User: The target is the protein required for attachment to host cells, from Methylacidiphilum.

Target sequence: MRLDIIIVADLGQIKAFKVIRDELTAHSHVQLIDDQIIEMGRKKLKDIDTDKQGEFAVVSYPLTGERSVGERHNEKLEIRRKLICELSKIIGQIIKKYNPSAWALSATAEILPRIIENLDQATKKNLIKTIPADLTKIDKTEILQRFGVK

Starting minibinder: PPLTPEERADIRERLSDLREQYAQFIGFYKKFRARLEADPGDEETAEIVAAVPSFLKNLRQRIAELEERLQ

Folding the sequences together gives this model.
């Protein structure tokens, strides 16, 4: 199975790799062509935790932590929704830029279908493999093996 | 134009991968549905569950398209 581009993503990072075949050795390699940190999402999640602890001393106010917990839960959900949309946008931009004839995507099962749902039909057309795992931290020397590229 | 033996082998390999992905996500769907049933107020799990049917439908469509090419 031939792949031109491999994208690995989680809520904090996207990495894109170009698959390059060495005709002399008949081995394939990957070259990192994009690596983006999703700064805004991570900062906002971190700020929510900090605001609870440091900003208010209003710890005296939420004697019933249930209201405070519910507000933080809803806020985290909205941030995650925005991050998934942002991931889909960045993936779409990468695919439009490189226009691969075959590409693959990894992300956890919790977010992978949601990312793909936001992609347009032209982008989805050549998505031939998905892996429901967070592979953003594995070594690039292991990427090809994980995607089954020969 | 008729498919070469190499093209047919590639399509069969892609079909095998797509069918494996379909089975895998059926399993995830059952897992997420069970989680939502145990905690109906879990909005994040509800959003996960809501997105999987469209993804599965896309996989079935692509499988059908490749199966048609082999005929």
């Amino acid at each position: 199975m031939r792949l031109d581009i491999i994208i690995v993503a989680d809520l904090g990072q996207i990495k894109a790799f170009k698959v390059i075949r060495d005709e002399l050795t008949a081995h394939s390699h990957v070259q990192l062509i994009d690596d983006q940190i999703i700064e805004m999402g991570r900062k906002k999640l971190k700020d929510i935790d900090t605001d609870k602890q440091g900003e208010f001393a209003v710890v005296s106010y939420p004697l019933t932590g249930e209201r405070s917990v519910g507000e933080r839960h809803n806020e985290k959900l909205e941030i995650r929704r925005k991050l998934i949309c942002e991931l889909s946008k960045i993936i779409g931009q990468i695919i439009k830029k490189y226009n691969p004839s075959a590409w693959a995507l990894s992300a956890t099962a919790e977010i992978l279908p949601r990312i793909i749902e936001n992609l347009d039909q032209a982008t989805k057309k050549n998505l031939i493999k998905t892996i429901p795992a967070d592979l953003t931290k594995i070594d690039k020397t292991e990427i090809l093996q994980r995607f089954g590229v020969k | 134009p008729p498919l070469t033996p190499e093209e047919r082998a590639d399509i069969r390999e892609r079909l095998s991968d797509l069918r494996e992905q379909y089975a895998q996500f059926i399993g995830f769907y059952k897992k997420f549905r069970a989680r939502l049933e145990a905690d109906p107020g879990d909005e994040e799990t509800a959003e996960i569950v809501a997105a999987v049917p469209s993804f599965l439908k896309n996989l079935r469509q692509r499988i059908a398209e490749l199966e048609e090419r082999l005929q």

Reply: All structures and binding outcomes here are computed predictions rather than measurements.

User: Binder residue I48, on helix 2, rests against the target's E110. What does I48Y do?

Reply: The mutant is far inferior by the score, so the starting design remains the running best. Y48 still meets E110, while the binder's E47 loses its packing against target R81. The ring may be too bulky for this spot, though the contacts alone do not explain so large a drop.

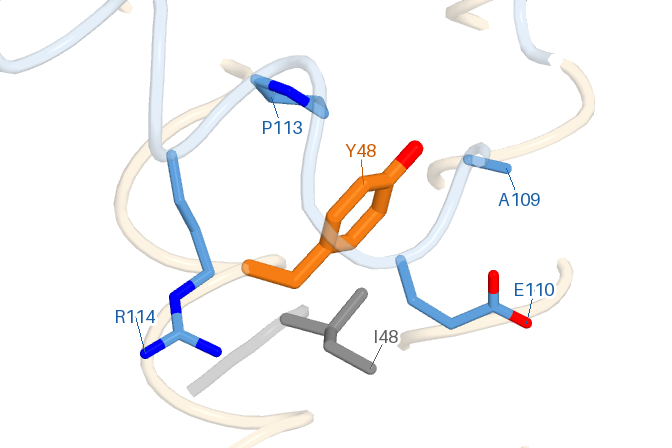
I48Y beside target A109, E110, P113 and R114, with the old side chain gray, the new one orange and target residues blue. The close-ups each come from a single predicted structure, whose polar contacts are dashed; the text goes by what most predictions agree on, which may be fewer bonds.

User: The binder's E47 lies against target R81 and forms salt bridges with R81 and R114. What about E47D?

Reply: Predicted affinity increases, and this mutant becomes the running best. D47 keeps both salt bridges, although it no longer packs against R81 and binder E44 slips off target L77. The shorter acid may hold its charge between the arginines with less flexibility to give up.

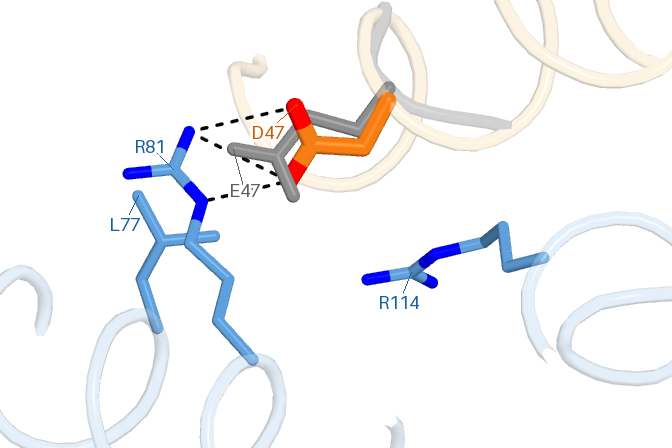
E47D with target L77, R81 and R114.

User: On helix 1, F25 nestles among target A109, L112, P113 and P132. How does F25K fare?

Reply: It is predicted to be severely damaging and is dropped. The mutant cannot be placed reliably on the target, so its contacts are unknown. Putting a charge in place of a ring on this nonpolar patch probably removes a central anchor.

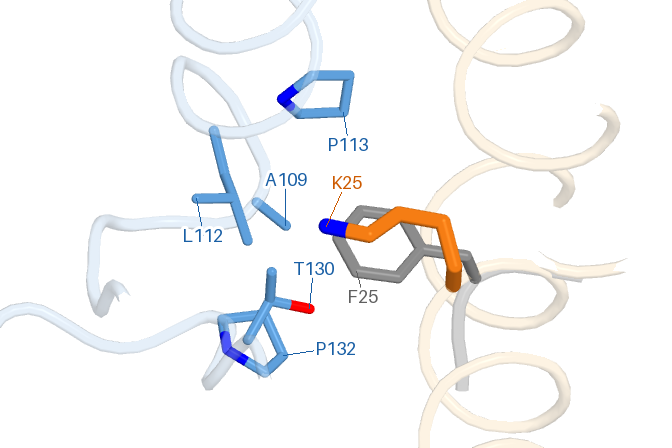
F25K laid onto the earlier design's pose, with target A109, L112, P113, T130 and P132.

User: Binder E13 touches the target's M1 and hydrogen-bonds to its backbone. What happens with E13D?

Reply: The mutation is predicted to be tolerated, with no real gain, so E13 stays. D13 only grazes M1 and lacks the hydrogen bond, while binder E44 regains target L77. That bond to the end of the target chain seems dispensable.

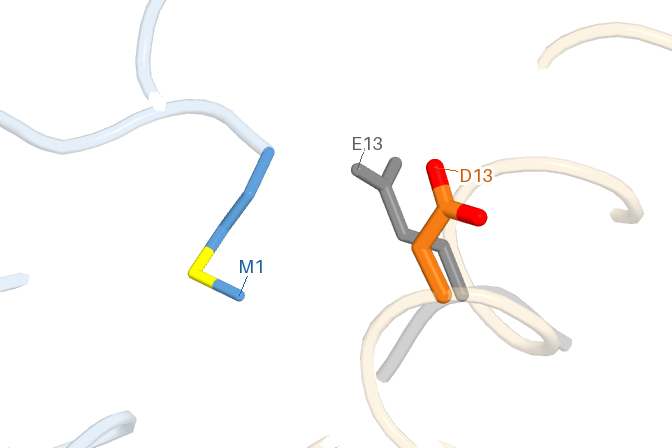
E13D with target M1.

User: And E13M, replacing that same link to M1 with a nonpolar side chain?

Reply: This mutant is predicted to bind much more weakly and is set aside. M13 only brushes target M1. On helix 2, D47 gains contact with target L77 and a backbone hydrogen bond to R114, while E43 leaves target L77 and V52 leaves target P113. Since E13D loses the bond to M1 harmlessly, these distant shifts may matter more, but the cause is unclear.

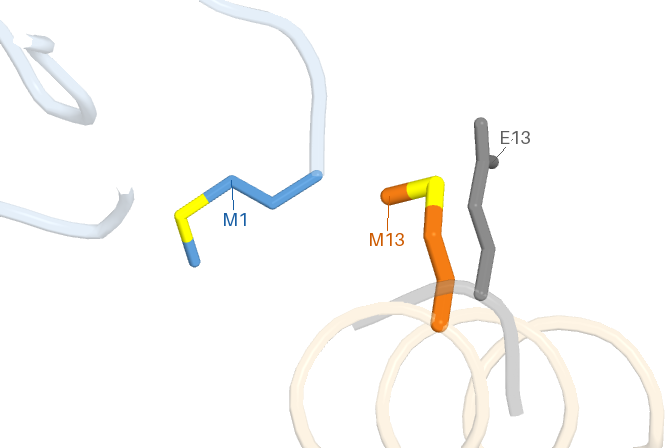
E13M with target M1.

User: Neither A23 on helix 1 nor N58 on helix 2 makes lasting contact with the target. What do A23G and N58F do together?

Reply: The modelled interface improves, and both mutations enter the running best. G23 stays out of contact, but F58 settles against target K124 and L127, and binder R62 adds a hydrogen bond to the backbone of target K125. Binder Q24 and V52 lose target P132 and P113, respectively. The ring plausibly helps by covering leucine and the hydrocarbon part of lysine, though neither mutation is tested alone.

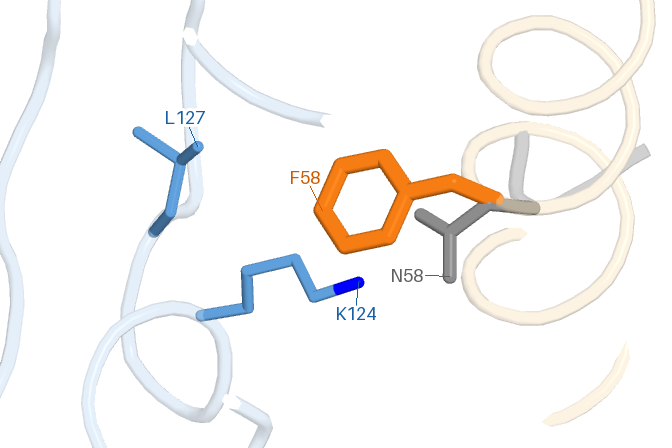
N58F with target K124 and L127.

User: The binder's F28 sits against target A109 and P132. What is the effect of F28L?

Reply: Predicted affinity decreases, so F28 is retained. L28 merely skims A109, P113 and P132. Binder D47 and V52 gain packing with target R114 and P113, but D17 loses target M1 and R62 loses its bond to the backbone of target L127. Leucine probably lacks the reach and flat face to cover this surface.

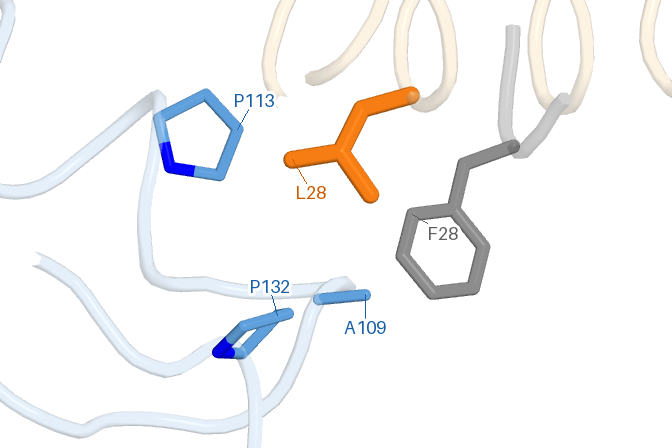
F28L with target A109, P113 and P132.

User: Suppose F25L is combined with I48G, changing the ring amid target A109, L112, P113 and P132 and the side chain against E110?

Reply: The modelled interface deteriorates sharply, and neither mutation is kept. L25 has only a glancing contact with P113, as does G48 with E110 and P113. New contacts from binder Q21, V52 and F55 to target K129, P113 and L112, respectively, do not compensate. Both mutations remove nonpolar bulk, and glycine may also loosen the helix, so the blame cannot be divided.

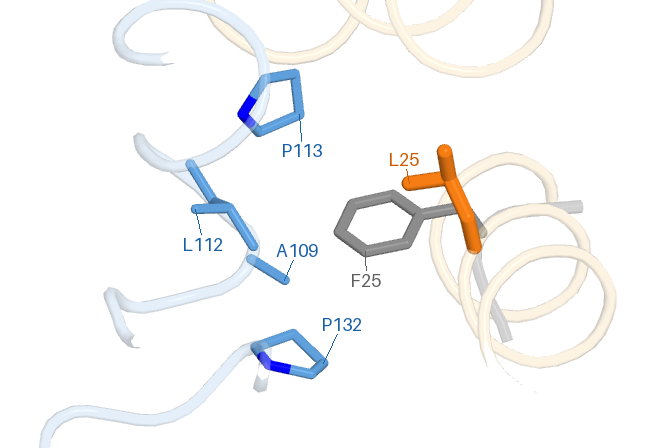
F25L with target A109, L112, P113 and P132.

User: With G23 and F58 in place, E13 still touches target M1 and bonds to its backbone. What does E13M do now?

Reply: The mutant is about level by the score, and the running best stands. M13 lacks the hydrogen bond but this time lies snugly against M1. The earlier penalty therefore seems to depend on the surrounding design, not on a strict need for glutamate.

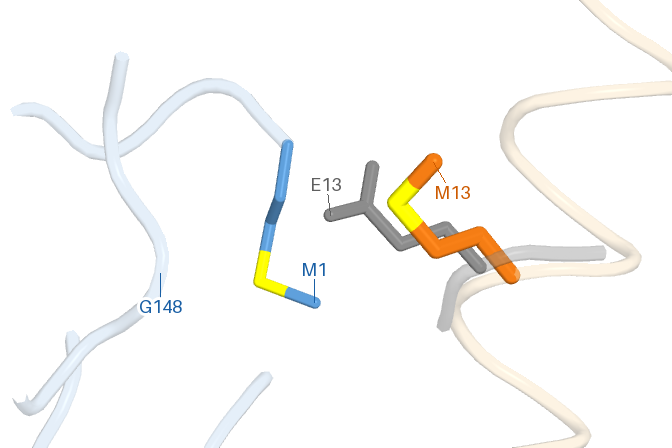
E13M with target M1 and G148.

User: What about E13D with F58M, altering both that link to M1 and the ring against target K124 and L127?

Reply: Predicted affinity is essentially unchanged, and the pair is not adopted. D13 again only grazes M1, while M58 turns to target I116. Methionine may be trading one nonpolar contact for another, suggesting that position 58 need not be aromatic.

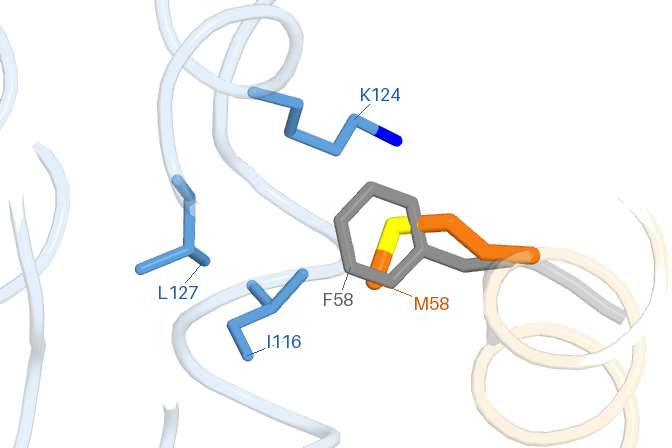
F58M with target I116, K124 and L127.

User: In the running best, E44 only brushes target L77 and R80. How does E44V do?

Reply: It is predicted to be tolerated, without displacing the running best. V44 fits against target K76, L77 and R80. Binder R35 gains a salt bridge to target E110, and D47 gains one to R80 along with contact to L77. However, binder E43, A51 and F58 lose target L77, P113 and L127, respectively, so gains and losses may cancel.

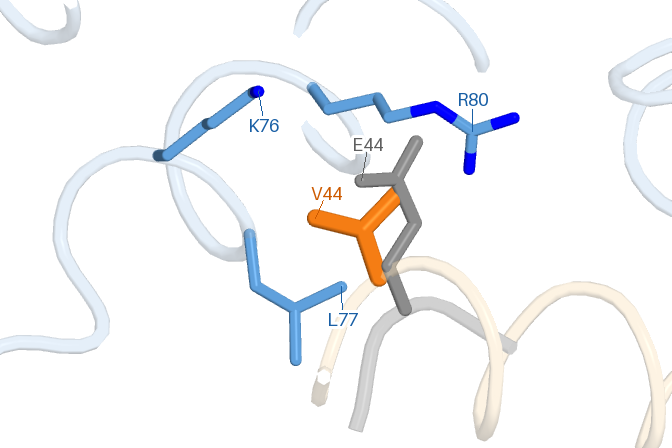
E44V with target K76, L77 and R80.

User: And E44Y with S54E? Besides E44's light touch on L77 and R80, binder S54 just reaches target E117.

Reply: The modelled interface is about as good as before, and neither is carried forward. Y44 leans on R80, while E54 has no lasting partner. Binder D10 bonds to the backbone of target M1 and F28 reaches target E110, but D17, Q21 and F25 lose target M1, T130 and L112, respectively. Both mutated positions appear peripheral enough to accept quite different side chains.

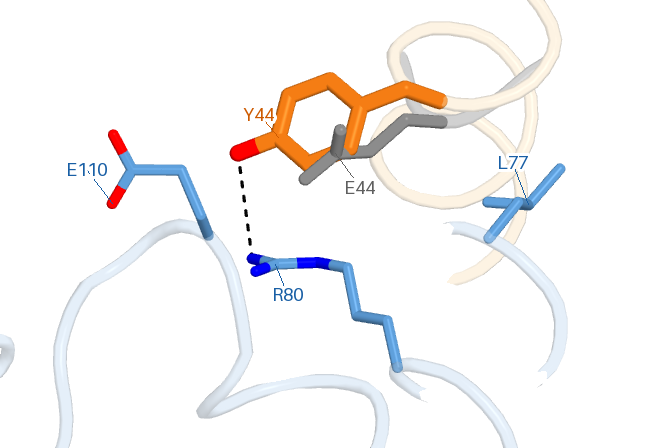
E44Y with target L77, R80 and E110.

User: S16, on helix 1, has no consistent target contact. Does S16A matter?

Reply: Predicted affinity holds steady, so S16 remains. A16 also stays clear of the target, and any benefit from alanine's preference for helices does not show.

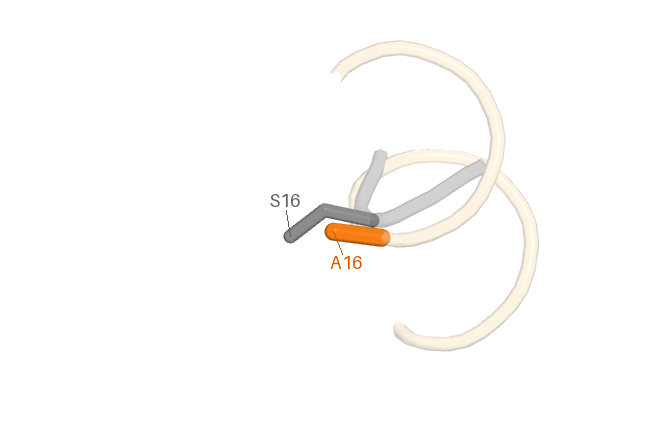
S16A, with no target residue close enough to draw.

User: What does S54G do on its own, given serine's faint contact with target E117?

Reply: The mutant is neither superior nor inferior by the score and is not taken up. G54 loses that contact, which suggests it contributes little.

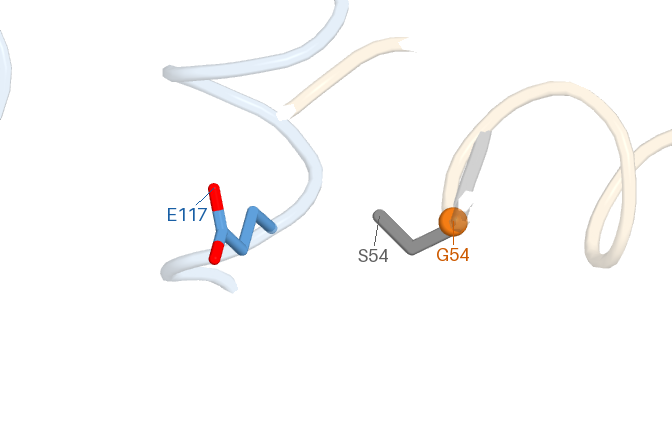
S54G with target E117.

User: Binder D10 skims target M1 and R2. What follows from D10T?

Reply: The mutant is predicted to bind about as tightly, leaving the running best as it is. T10 makes no regular target contact. Despite the opposite charges, D10 probably meets R2 too fleetingly to matter.

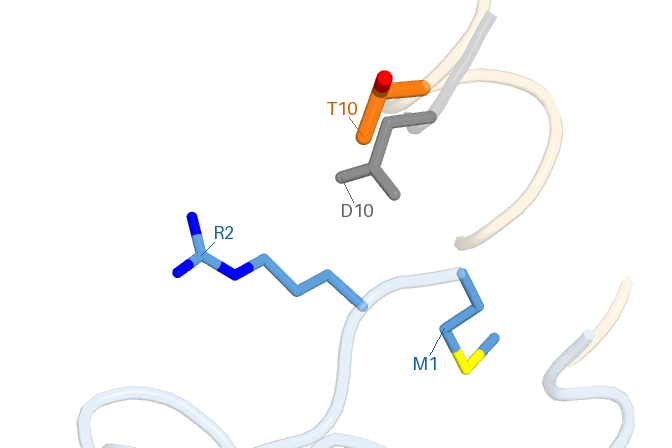
D10T with target M1 and R2.

User: I63, on helix 2, does not engage the target. How about I63M?

Reply: No meaningful change in affinity is predicted, and I63 stays. M63 finds no partner either. Neighbouring R62 loses its hydrogen bond to the backbone of target K125, apparently at little cost.

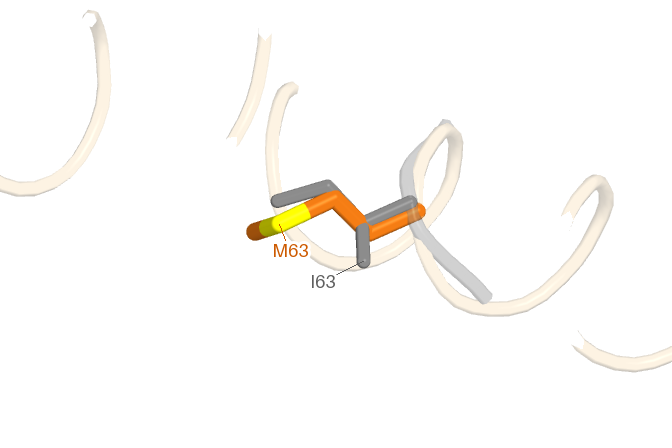
I63M, with no target residue near enough to be shown.

User: Binder L18 lightly touches target I128. What happens with L18V?

Reply: This is predicted to be tolerated but offers no advantage, so it is not kept. V18 touches I128 just as lightly, so the shorter side chain probably gives up little at the interface.

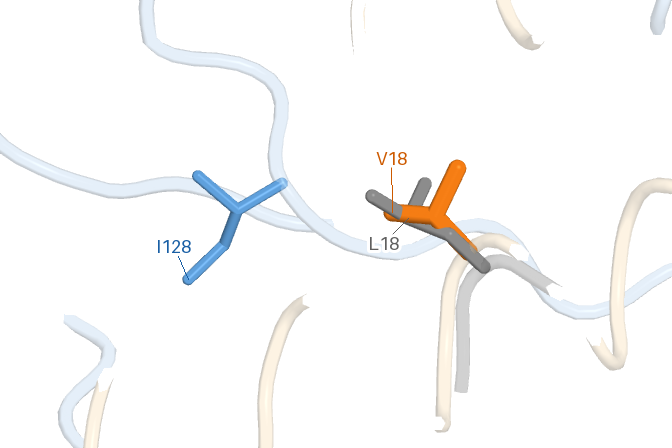
L18V with target I128.

User: Binder R14 rests on target I128, and F55 lies across target P113, I116 and T130. What do R14Y and F55A do together?

Reply: Predicted affinity decreases steeply, and the pair is discarded. Y14 contacts M1 and I128, but A55 scarcely reaches I116. Binder D17 loses target M1 and its salt bridge to K129. Binder Q21 shifts from target T130 to K129 and the backbone of I128, while F25 gains target I116. Removing the large ring at 55 probably leaves a gap that its neighbours cannot fill, although the mutations are not separated here.

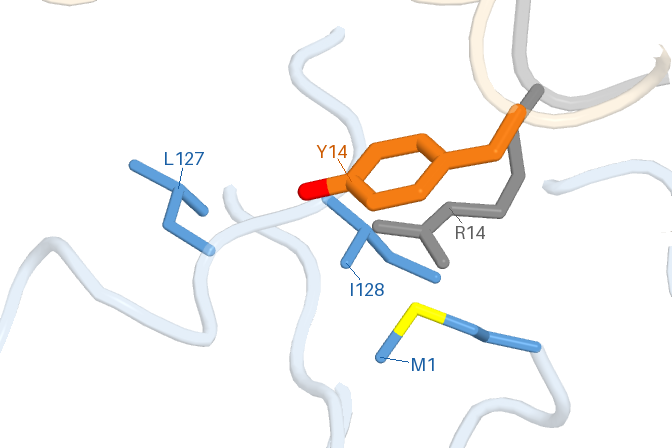
R14Y with target M1, L127 and I128.

User: What if R14Y is paired with R62S? R14 rests on I128 as before, and R62 hydrogen-bonds to the backbone of target K124, K125 and L127.

Reply: The mutant comes out about even by the score and does not replace the running best. Y14 contacts M1 and I128 and bonds to the M1 backbone, while S62 disengages. Binder F28, F58 and L66 gain target E110, I116 and M1, respectively, whereas D17, F25 and F28 lose M1, L112 and P132. Either R62's bonds are dispensable or the new contacts offset their loss. That Y14 is accommodated here also points to F55A as the likelier cause of the previous drop.

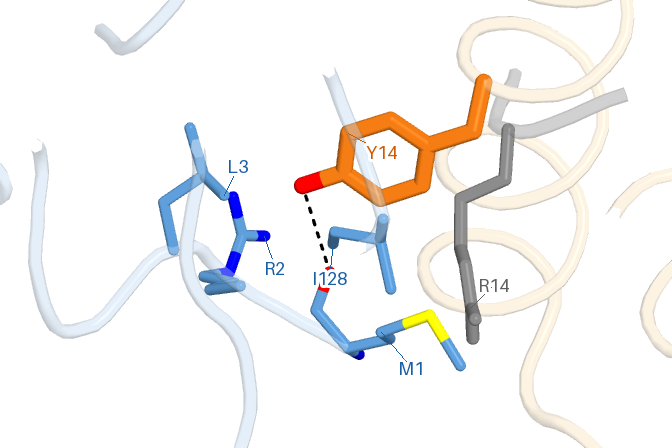
R14Y with target M1, R2, L3 and I128.

User: Which design is best overall?

Reply: It carries A23G, E47D and N58F, is far superior to the starting design by the score, and has a confidently predicted interface.

Final sequence: PPLTPEERADIRERLSDLREQYGQFIGFYKKFRARLEADPGDEETADIVAAVPSFLKFLRQRIAELEERLQ

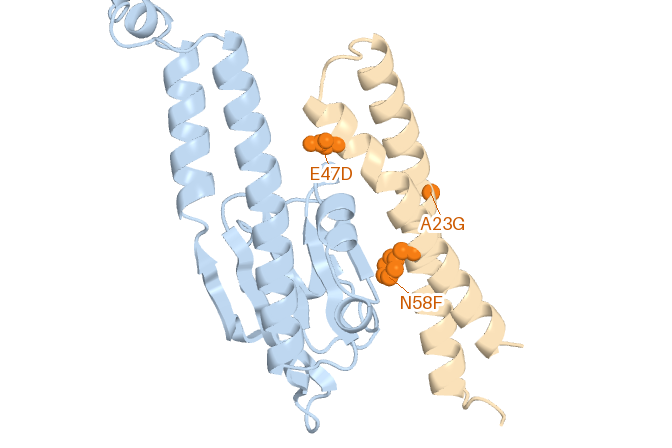
The whole final complex, with the target pale blue, the binder pale orange and side chains that differ from the start as orange spheres.

User: So what does this target want from a binder?

Reply: The predictions favor an aromatic core over the target's largely nonpolar surface of A109, L112, P113, I116 and P132. Binder F25 and F28 supply it from helix 1 and F55 from helix 2, although the case for F55 rests on a double mutant. Binder F32 and A51 add contacts but are untested.

Beside that core, they favor a short acid at binder position 47, facing target R81 and R114, and isoleucine at 48, against E110. A sizeable nonpolar side chain also appears to suit position 58, with phenylalanine reaching target K124 and L127 or methionine reaching I116. Binder D17, Q21 and R62 provide polar links to target K129, T130 and the backbone around K125, but none is shown to be essential. Binder positions 10, 16, 18, 44, 54 and 63 accept the substitutions tried without predicted gain.

The predictions argue against a charge at 25, a smaller side chain at 28 and tyrosine at 48. They also disfavor the mutants that strip bulk from 25 and 48 together or from 55, and they give mixed results for methionine at 13.